# Antibody Fv variants against a bacterial GIY-YIG domain-containing protein

Target, a bacterial GIY-YIG domain-containing protein: MKSKKTAANKSWVVYLLRCNDNSIYTGCTNDIEKRLIAHSKGTASKYTRAKRPVKLLKISRHMNRKEAMRLEIEIKKMPKEKKIVALG

Starting Fv, numbered sequentially along each chain: VH: QVHLVQSGAEVKEPGSSVTVSCKASGGDFRTYVISWVRQAPGQGLEWMGGIILIFGKATSAQRFQGRVTFTADESTTTVYMDLSSLRSDDTAVYYCARGDIYLYLGGGTLYVSAFVSWGQGTLVTVSS VL: EIVMTQSPATLSLSSGERATLSCRASRSVGTSLAWYQQKPGQAPRLLIYDASRLQTGFSARFAGSGSGTEFTLTISSLQSEDSAIYYCQQYLNFGSLTFGQGTKVEIK

Predicted complex (target, then binder):
């Protein structure tokens, strides 16, 4: 049998947050509401706990988990000004 | 620049329903919070409710609960307001308006900004 | 609900004068307070957000101040293009947003 991953769950998104110091945080999740609340509490990541995000800038189309994790890694490597365009 | 373009004016009979559309262009549609604000002739502004697109959550002002519905179509980047059981005092200009989602630092909550973009307005006239 | 009360209803001044518009909230809204400018036949435009932050595209002649329950919009040198109705609006919690009744500013 061929791979069954072609019908993979497309519940994942990649998102960008603007932080207090105007830097951009990149993350991925399958529950954006829960994840944003965690960022607001300061419990989502070390980066956003230190930098404290203030605004949701952009969110990707839905994709499977592997695609989201790969895209997140690629965007984290990019210069700030290119990150928003990359989620296109 | 985010632009909001609304559907054209409507004349309706009492007891009927109306749908007003609001098409967004520019920016990232999924991050928007779209509110609806109406203004009766010669009167002030009244918030009716709105939809937080990323969560798919709609809310309405208490006085419109049961009569108004907010929906969205991501493929056309369009938000819709459906108002039912129309009466003469529903005659107004209906605006869509966009806010952004902000994280309240340390509070564990999200908030919606002031209305940074507005549609051109749609006159709905309810005749007798 | 939080009731927003504006005063005066109409402010009629000469060009170049200082205009002062007041907005009171029935309960504290912190700094979650906006001002909008609306000209005849047009949609409102966001002028001030977070009580005191000027929106891009407006002259620094406009200034907002206040917190809690009392807020002020000031126009330092009134110009003819400033003739409009100004609305304050609280946005403390999404789901219960309210506007003031408006203040009409006109040039004599």
């Amino acid at each position: 049998m061929k791979s069954k991953k072609t019908a993979a769950n497309k519940s994942w998104v990649v998102y960008l947050l603007r932080c207090n110091d105007n830097s951009i945080y990149t993350g991925c999740t399958n529950d954006i509401e829960k994840r944003l609340i965690a960022h607001s509490k300061g419990t989502a990541s070390k980066y956003t706990r230190a930098k404290r995000p203030v605004k949701l800038l952009k969110i990707s189309r839905h994709m499977n988990r592997k695609e989201a994790m790969r895209l997140e890694i690629e965007i984290k490597k990019m210069p700030k000004e290119k990150k928003i365009v990359a989620l296109g | 620049q985010v632009h909001l373009v609304q559907s054209g004016a409507e004349v309706k009979e009492p007891g009927s329903s109306v749908t007003v559309s609001c098409k967004a262009s520019g920016g990232d549609f999924r991050t928007y919070v779209i509110s609806w604000v109406r203004q009766a002739p010669g009167q002030g502004l009244e918030w009716m409710g709105g939809i937080i697109l990323i969560f798919g959550k709609a809310t309405s002002a208490q006085r419109f609960q049961g009569r108004v519905t907010f929906t969205a179509d991501e493929s056309t980047t369009t938000v819709y307001m459906d108002l039912s059981s129309l009466r003469s005092d529903d005659t107004a200009v209906y605006y869509c308006a966009r806010g952004d989602i902000y994280l309240y630092l340390g509070g564990g909550t999200l908030y919606v900004s002031a209305f940074v973009s507005w549609g051109q307005g749609t006159l709905v006239t309810v005749s007798s | 609900e939080i009731v927003m009360t504006q005063s005066p209803a109409t402010l009629s001044l000469s060009s170049g004068e200082r205009a002062t518009l007041s907005c009171r909230a029935s309960r504290s809204v912190g700094t979650s307070l906006a001002w909008y400018q609306q000209k005849p036949g047009q949609a409102p435009r966001l002028l001030i957000y977070d009580a005191s932050r000027l929106q891009t595209g407006f002259s620094a002649r406009f200034a907002g101040s206040g917190s809690g329950t009392e807020f002020t919009l000031t126009i330092s040198s009134l110009q003819s293009e400033d003739s409009a109705i100004y609305y304050c609006q609280q946005y403390l919690n999404f789901g219960s947003l309210t506007f003031g009744q408006g203040t009409k500013v006109e040039i004599k």

All structures and outcomes here reflect a computer model's view of the interface, and none is a laboratory measurement.

## CDR-H3 along the target's strand and helix

With heavy I101->Y/T109->L, predicted binding comes out weaker than for the template, the best design so far and at this point the starting Fv. In the template, heavy I101 lies against target L56 and pairs with it backbone to backbone, while the backbone of heavy T109 hydrogen-bonds to target S40. The variant cannot be placed reliably. Tyrosine may fit poorly beside the target strand, but either change could be responsible.

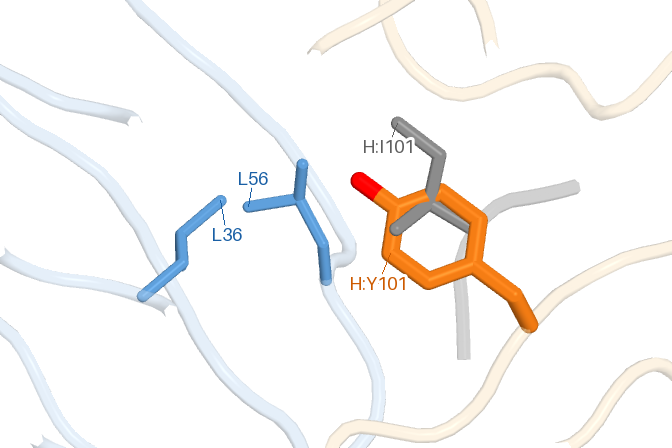
Heavy I101->Y beside target L36 and L56, with the old side chain gray, the new one orange and target residues blue. Dashes in these pictures mark polar contacts in a single prediction; a bond that most other predictions lack is treated as absent in the text.

Of the template and the heavy L105->E/G107->K variant, neither is predicted to be the better binder. Glutamate rests against target R52 as leucine does, with no salt bridge appearing, and lysine only grazes target S40, like the glycine before it. Heavy L103 trades target P53 for L17 and L36. The new charges find no partners, which may explain the tie, and the template stays.

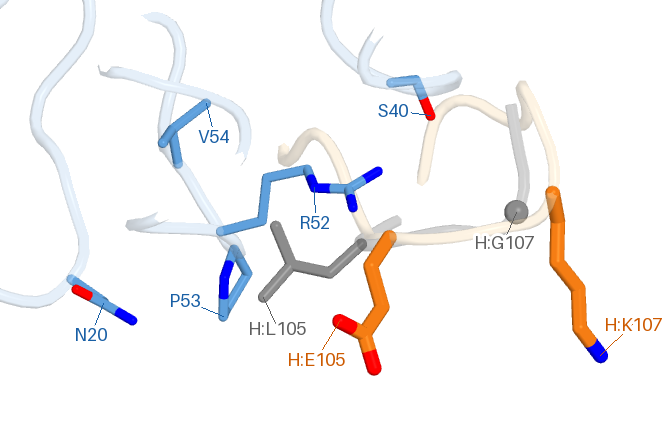
Heavy L105->E/G107->K with target S40, R52, P53 and V54.

The prediction places heavy T31->Y/L103->M below the template. Heavy T31, in CDR-H1, normally sits against target L56 and K58. Heavy L103 nestles among target H39, S40, P53 and V54, where helix and strand meet, and shares a backbone hydrogen bond with V54. No dependable pose emerges for the variant. A ring may crowd the first site, or flexible methionine may fill the second less firmly.

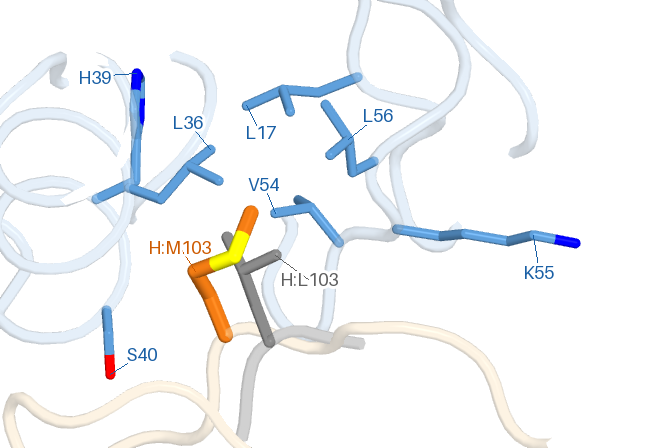
Heavy L103->M among target L36, H39, S40, V54 and L56.

Heavy L103->I/L110->T improves predicted binding and becomes the template. Isoleucine keeps the contacts with target H39, S40 and V54, backbone bond included, and reaches L36 in place of P53. Heavy T110 gives up the leucine's hold on target L36 and I37.

The surroundings adjust too. Heavy Y104 picks up target P53, heavy G107 bonds to target S40 while heavy G108 and T109 cease to, and heavy F55 loses target I32. Beta-branched isoleucine plausibly suits a backbone paired with a strand, although the gain belongs to the two changes together.

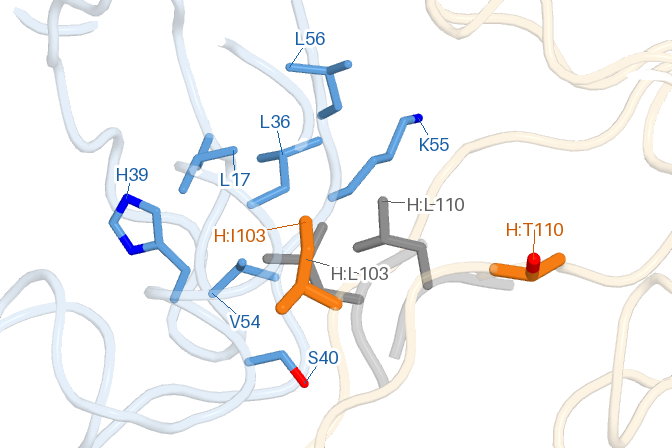
Heavy L103->I/L110->T near target L36, H39, S40 and V54.

Predicted binding with heavy I101->E/G107->H worsens sharply. The template has heavy I101 against target L56 and the backbone of heavy G107 bonded to target S40, while the variant has no trustworthy placement. Pressing a carboxylate against leucine would cost hydration and return little, so glutamate is a likely culprit. Histidine may also disturb the glycine-rich turn.

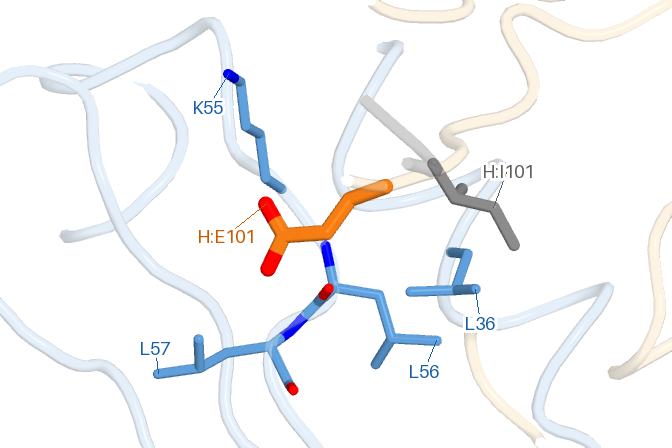
Heavy I101->E near target L36, K55 and L56.

## The flanks at target E33 and I59

Following heavy K57->Q/T109->Y, predicted binding is reduced. Neutral glutamine loses the salt bridge that heavy K57, in CDR-H2, makes with target E33. Tyrosine at heavy 109, where threonine has no lasting contact, hydrogen-bonds to that same E33 and leans on it and on target I37. The new contacts apparently do not make up for the charge pair.

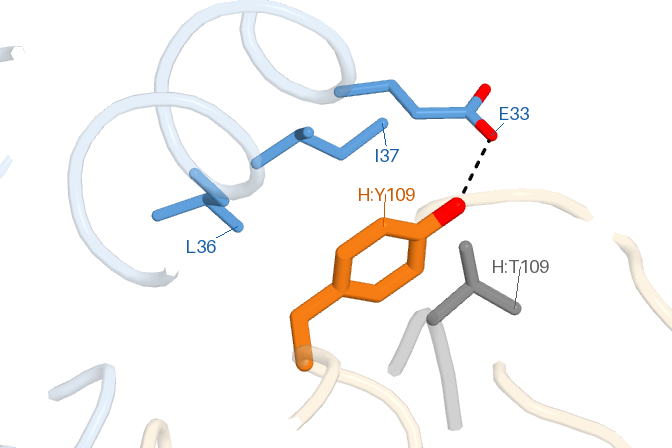
Heavy T109->Y beside target E33, L36 and I37, with the old binder laid onto the new pose.

With heavy R30->K/G106->K, predicted binding comes out weaker than for the template. Heavy R30 hydrogen-bonds to the backbone of target I59 and S60, whereas lysine only lies along I59. This suggests that the guanidinium group offers something beyond positive charge. Heavy K106 loses the glycine's faint contact with target S40 and R52, and heavy Y104 loses its backbone bond to S40, so both sites may contribute.

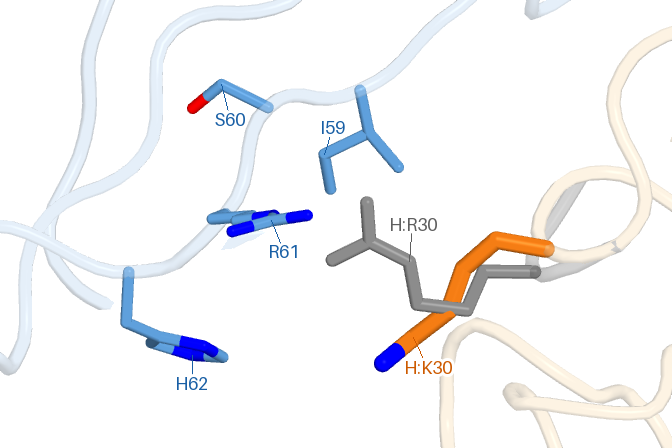
Heavy R30->K alongside target I59, S60 and R61.

## Heavy 103 and the strand around target L56

Of the template and the heavy I103->A/G106->I variant, the template is predicted to bind better. Alanine is too short to span target L36, H39, S40 and V54 as isoleucine does, and heavy 106 gains a branched side chain where glycine skims target S40 and R52. With the variant's pose uncertain, an underfilled hollow and a strained turn are both possible explanations.

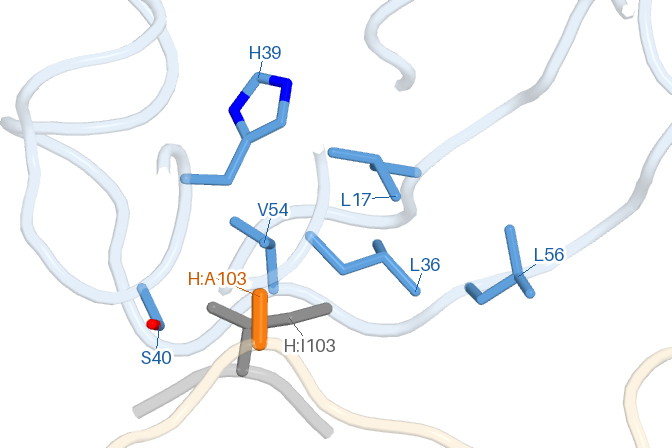
Heavy I103->A among target L36, H39, S40 and V54.

The prediction places heavy T31->Y/I103->Y far below the template, and gives no reliable pose. Large phenolic rings replace both the threonine against target L56 and K58 and the isoleucine between helix and strand. Crowding is a reasonable inference. Both variants with heavy Y31 lose ground, but both also alter heavy 103, so the effects cannot be separated.

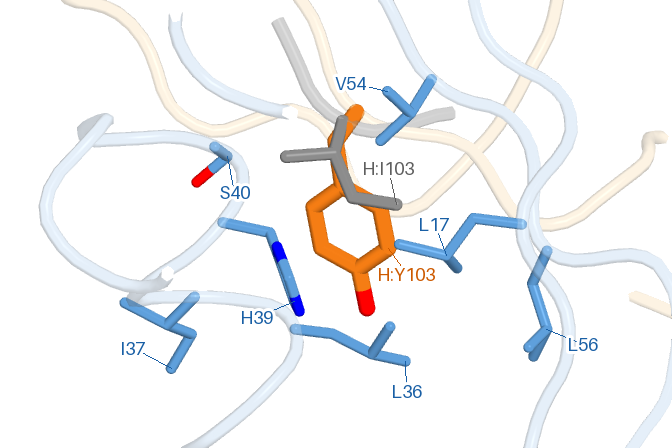
Heavy I103->Y among target L17, L36, H39, S40 and V54.

Heavy R30->G/I101->M greatly weakens predicted binding. Glycine removes the side chain that lies along target I59 and bonds to the backbone of I59 and S60. Methionine keeps heavy 101 hydrophobic but lacks the compact branching that isoleucine presents to target L56. The model settles on no clear arrangement, perhaps because separate holds on the same strand are disturbed together.

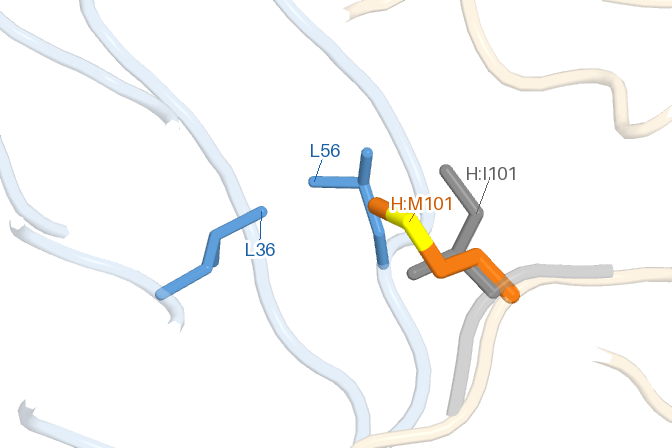
Heavy I101->M beside target L36 and L56.

## CDR-H2 and CDR-H3 around the helix

Predicted binding with heavy I54->V/Y111->R holds about level, and the template is kept. Valine retains target I32 and touches L56 instead of I59. Heavy Y111 only brushes target I37, and arginine finds no regular partner. Elsewhere, heavy K57 moves against target E33, heavy T110 reaches target L36, and a backbone bond to target S40 passes from heavy G107 to T109. These small exchanges seem to balance.

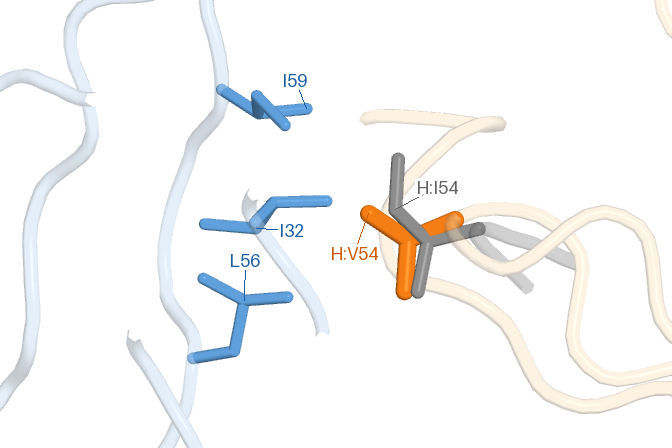
Heavy I54->V near target I32, L56 and I59.

Following heavy F55->Y/L105->I, predicted binding is reduced and the pose becomes uncertain. In the template, heavy F55 covers target E33 and L36, and heavy L105 rests against target R52. Tyrosine's hydroxyl may be awkward to accommodate against the helix, or isoleucine's branch may hinder the loop. The contacts do not decide between these ideas.

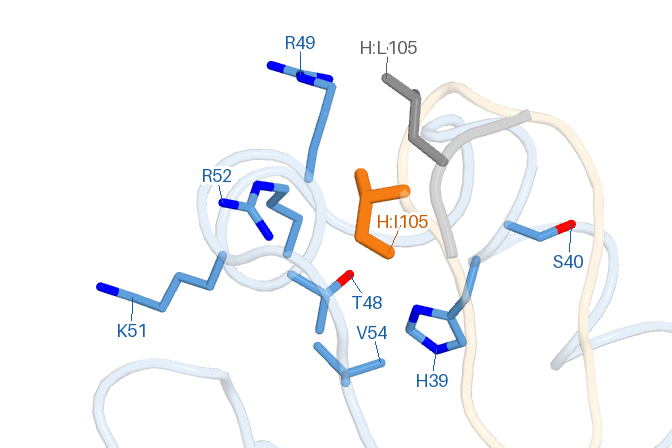
Heavy L105->I near target S40, R49, R52 and V54.

With heavy D100->F/I101->M, predicted binding comes out far weaker than for the template. Phenylalanine cannot form the salt bridge between heavy D100 and target K55, and the neighboring isoleucine against target L56 goes at the same time. No credible pose remains. Every replacement of heavy I101 ends this way, which points to its importance, though each comes with a second change.

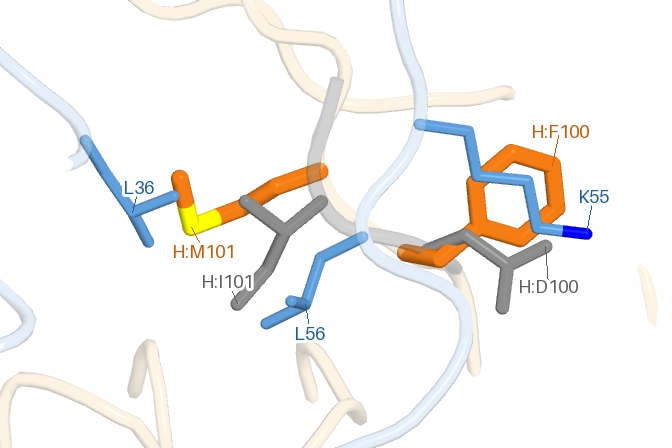
Heavy D100->F/I101->M near target L36, K55 and L56.

Of the template and the heavy I54->V/L105->P variant, the variant is predicted to bind far better, and it becomes the template. Valine makes only glancing contact with target I32, L56 and I59, proline keeps leucine's place against target R52, and heavy G108 regains its backbone bond to target S40.

Such modest contact changes do not explain so large a gain. Proline restricts the backbone and may hold CDR-H3 in a shape that fits the helix. The earlier tie with heavy V54 is consistent with that reading, but neither change is tested alone.

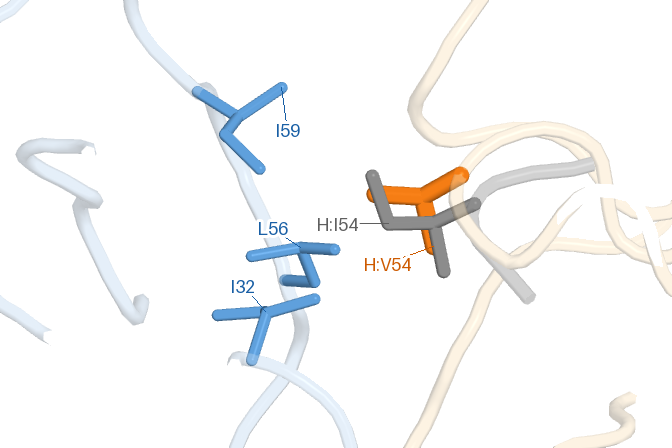
Heavy I54->V with target I32, L56 and I59.

## The CDR-H3 turn around target S40

The prediction places heavy I103->F/T109->S below the template. Phenylalanine keeps isoleucine's contacts and adds target L17, while serine exchanges threonine's contact with target I37 for a backbone bond to S40. Heavy Y102 gains target P53, and heavy P105 gains target R49 and a backbone bond to R52. However, heavy Y104 and G107 lose backbone bonds to target S40. The larger ring may shift the loop, at a cost that the added contacts do not repay.

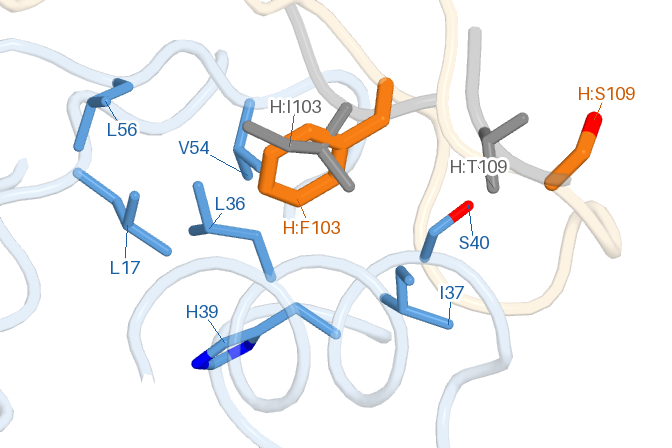
Heavy I103->F/T109->S with target L17, L36, I37, S40 and V54.

Heavy V54->Y/G108->N has essentially no effect on predicted binding, so the template stands. Tyrosine sits more fully against target I32 and I59 than valine does, and asparagine preserves the backbone bond from heavy 108 to target S40. Meanwhile heavy R30 loses its bond to target S60 and heavy T31 slips off target K58. The gain in CDR-H2 may be offset in CDR-H1.

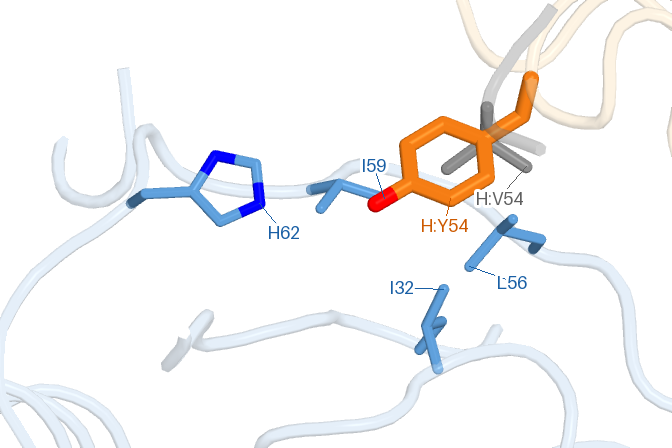
Heavy V54->Y beside target I32, L56 and I59.

Predicted binding with heavy K57->E/G107->I worsens. Glutamate puts a negative charge close to target E33, turning a salt bridge into a probable repulsion. Heavy G107 bonds through its backbone to target S40, but isoleucine only skims target K41. Lysine is tolerated at heavy 107 in the starting Fv, so the difficulty there may lie in branching or in the loop's present fit. Neither change is kept.

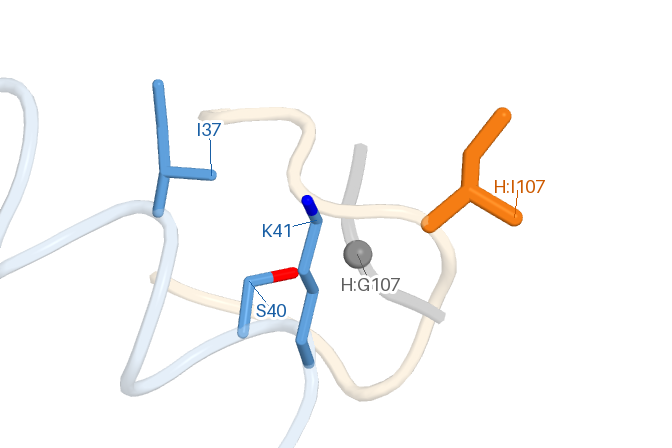
Heavy G107->I near target I37, S40 and K41.

## The whole interface

The best design carries heavy I54->V/L103->I/L105->P/L110->T, with the light chain unchanged. It is predicted to bind far better than the starting Fv, and its interface is modelled with confidence.

Final Fv: VH: QVHLVQSGAEVKEPGSSVTVSCKASGGDFRTYVISWVRQAPGQGLEWMGGIILVFGKATSAQRFQGRVTFTADESTTTVYMDLSSLRSDDTAVYYCARGDIYIYPGGGTTYVSAFVSWGQGTLVTVSS VL: EIVMTQSPATLSLSSGERATLSCRASRSVGTSLAWYQQKPGQAPRLLIYDASRLQTGFSARFAGSGSGTEFTLTISSLQSEDSAIYYCQQYLNFGSLTFGQGTKVEIK

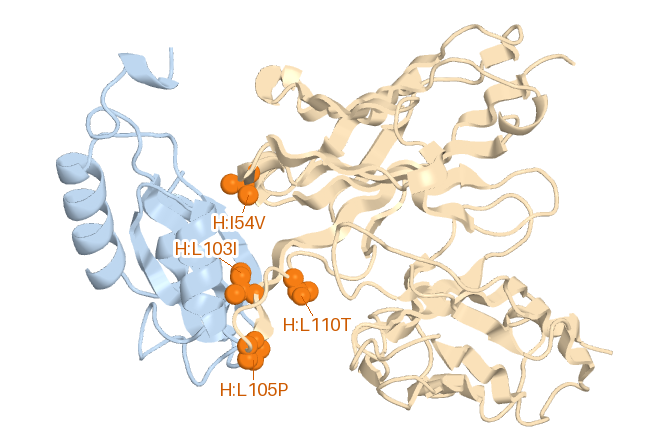
The final complex, with the target pale blue, the binder pale orange and side chains that differ from the start as orange spheres.

The predictions favor a heavy-chain interface in which CDR-H3 pairs with the target strand at V54 and L56 and wraps around target S40. Isoleucine is the preferred side chain at heavy 101, against target L56, and at heavy 103, among target L36, H39, S40 and V54. Proline at heavy 105, against target R52, goes with the largest gain. The glycines at heavy 106 to 108 offer their backbone to target S40, and heavy T109 meets target I37.

Around this core, the predictions favor opposite charges, with heavy D100 facing target K55 and heavy K57 facing target E33. They also favor arginine at heavy 30 for the backbone of target I59 and S60, a small side chain at heavy 31, and phenylalanine at heavy 55 against the helix. Heavy D28, along target K58 and I59, and heavy Y102 and Y104, beside target K55 and P53, complete the interface but are never varied. Heavy 54 seems to accept hydrophobic side chains of different sizes, and heavy 108 tolerates asparagine.

The predictions count against replacing heavy I101, putting alanine or an aromatic ring at heavy 103, adding bulk at heavy 31 or 106, and removing either salt bridge. Because every variant combines changes, these preferences are inferences from pairs, and actual binding remains unknown.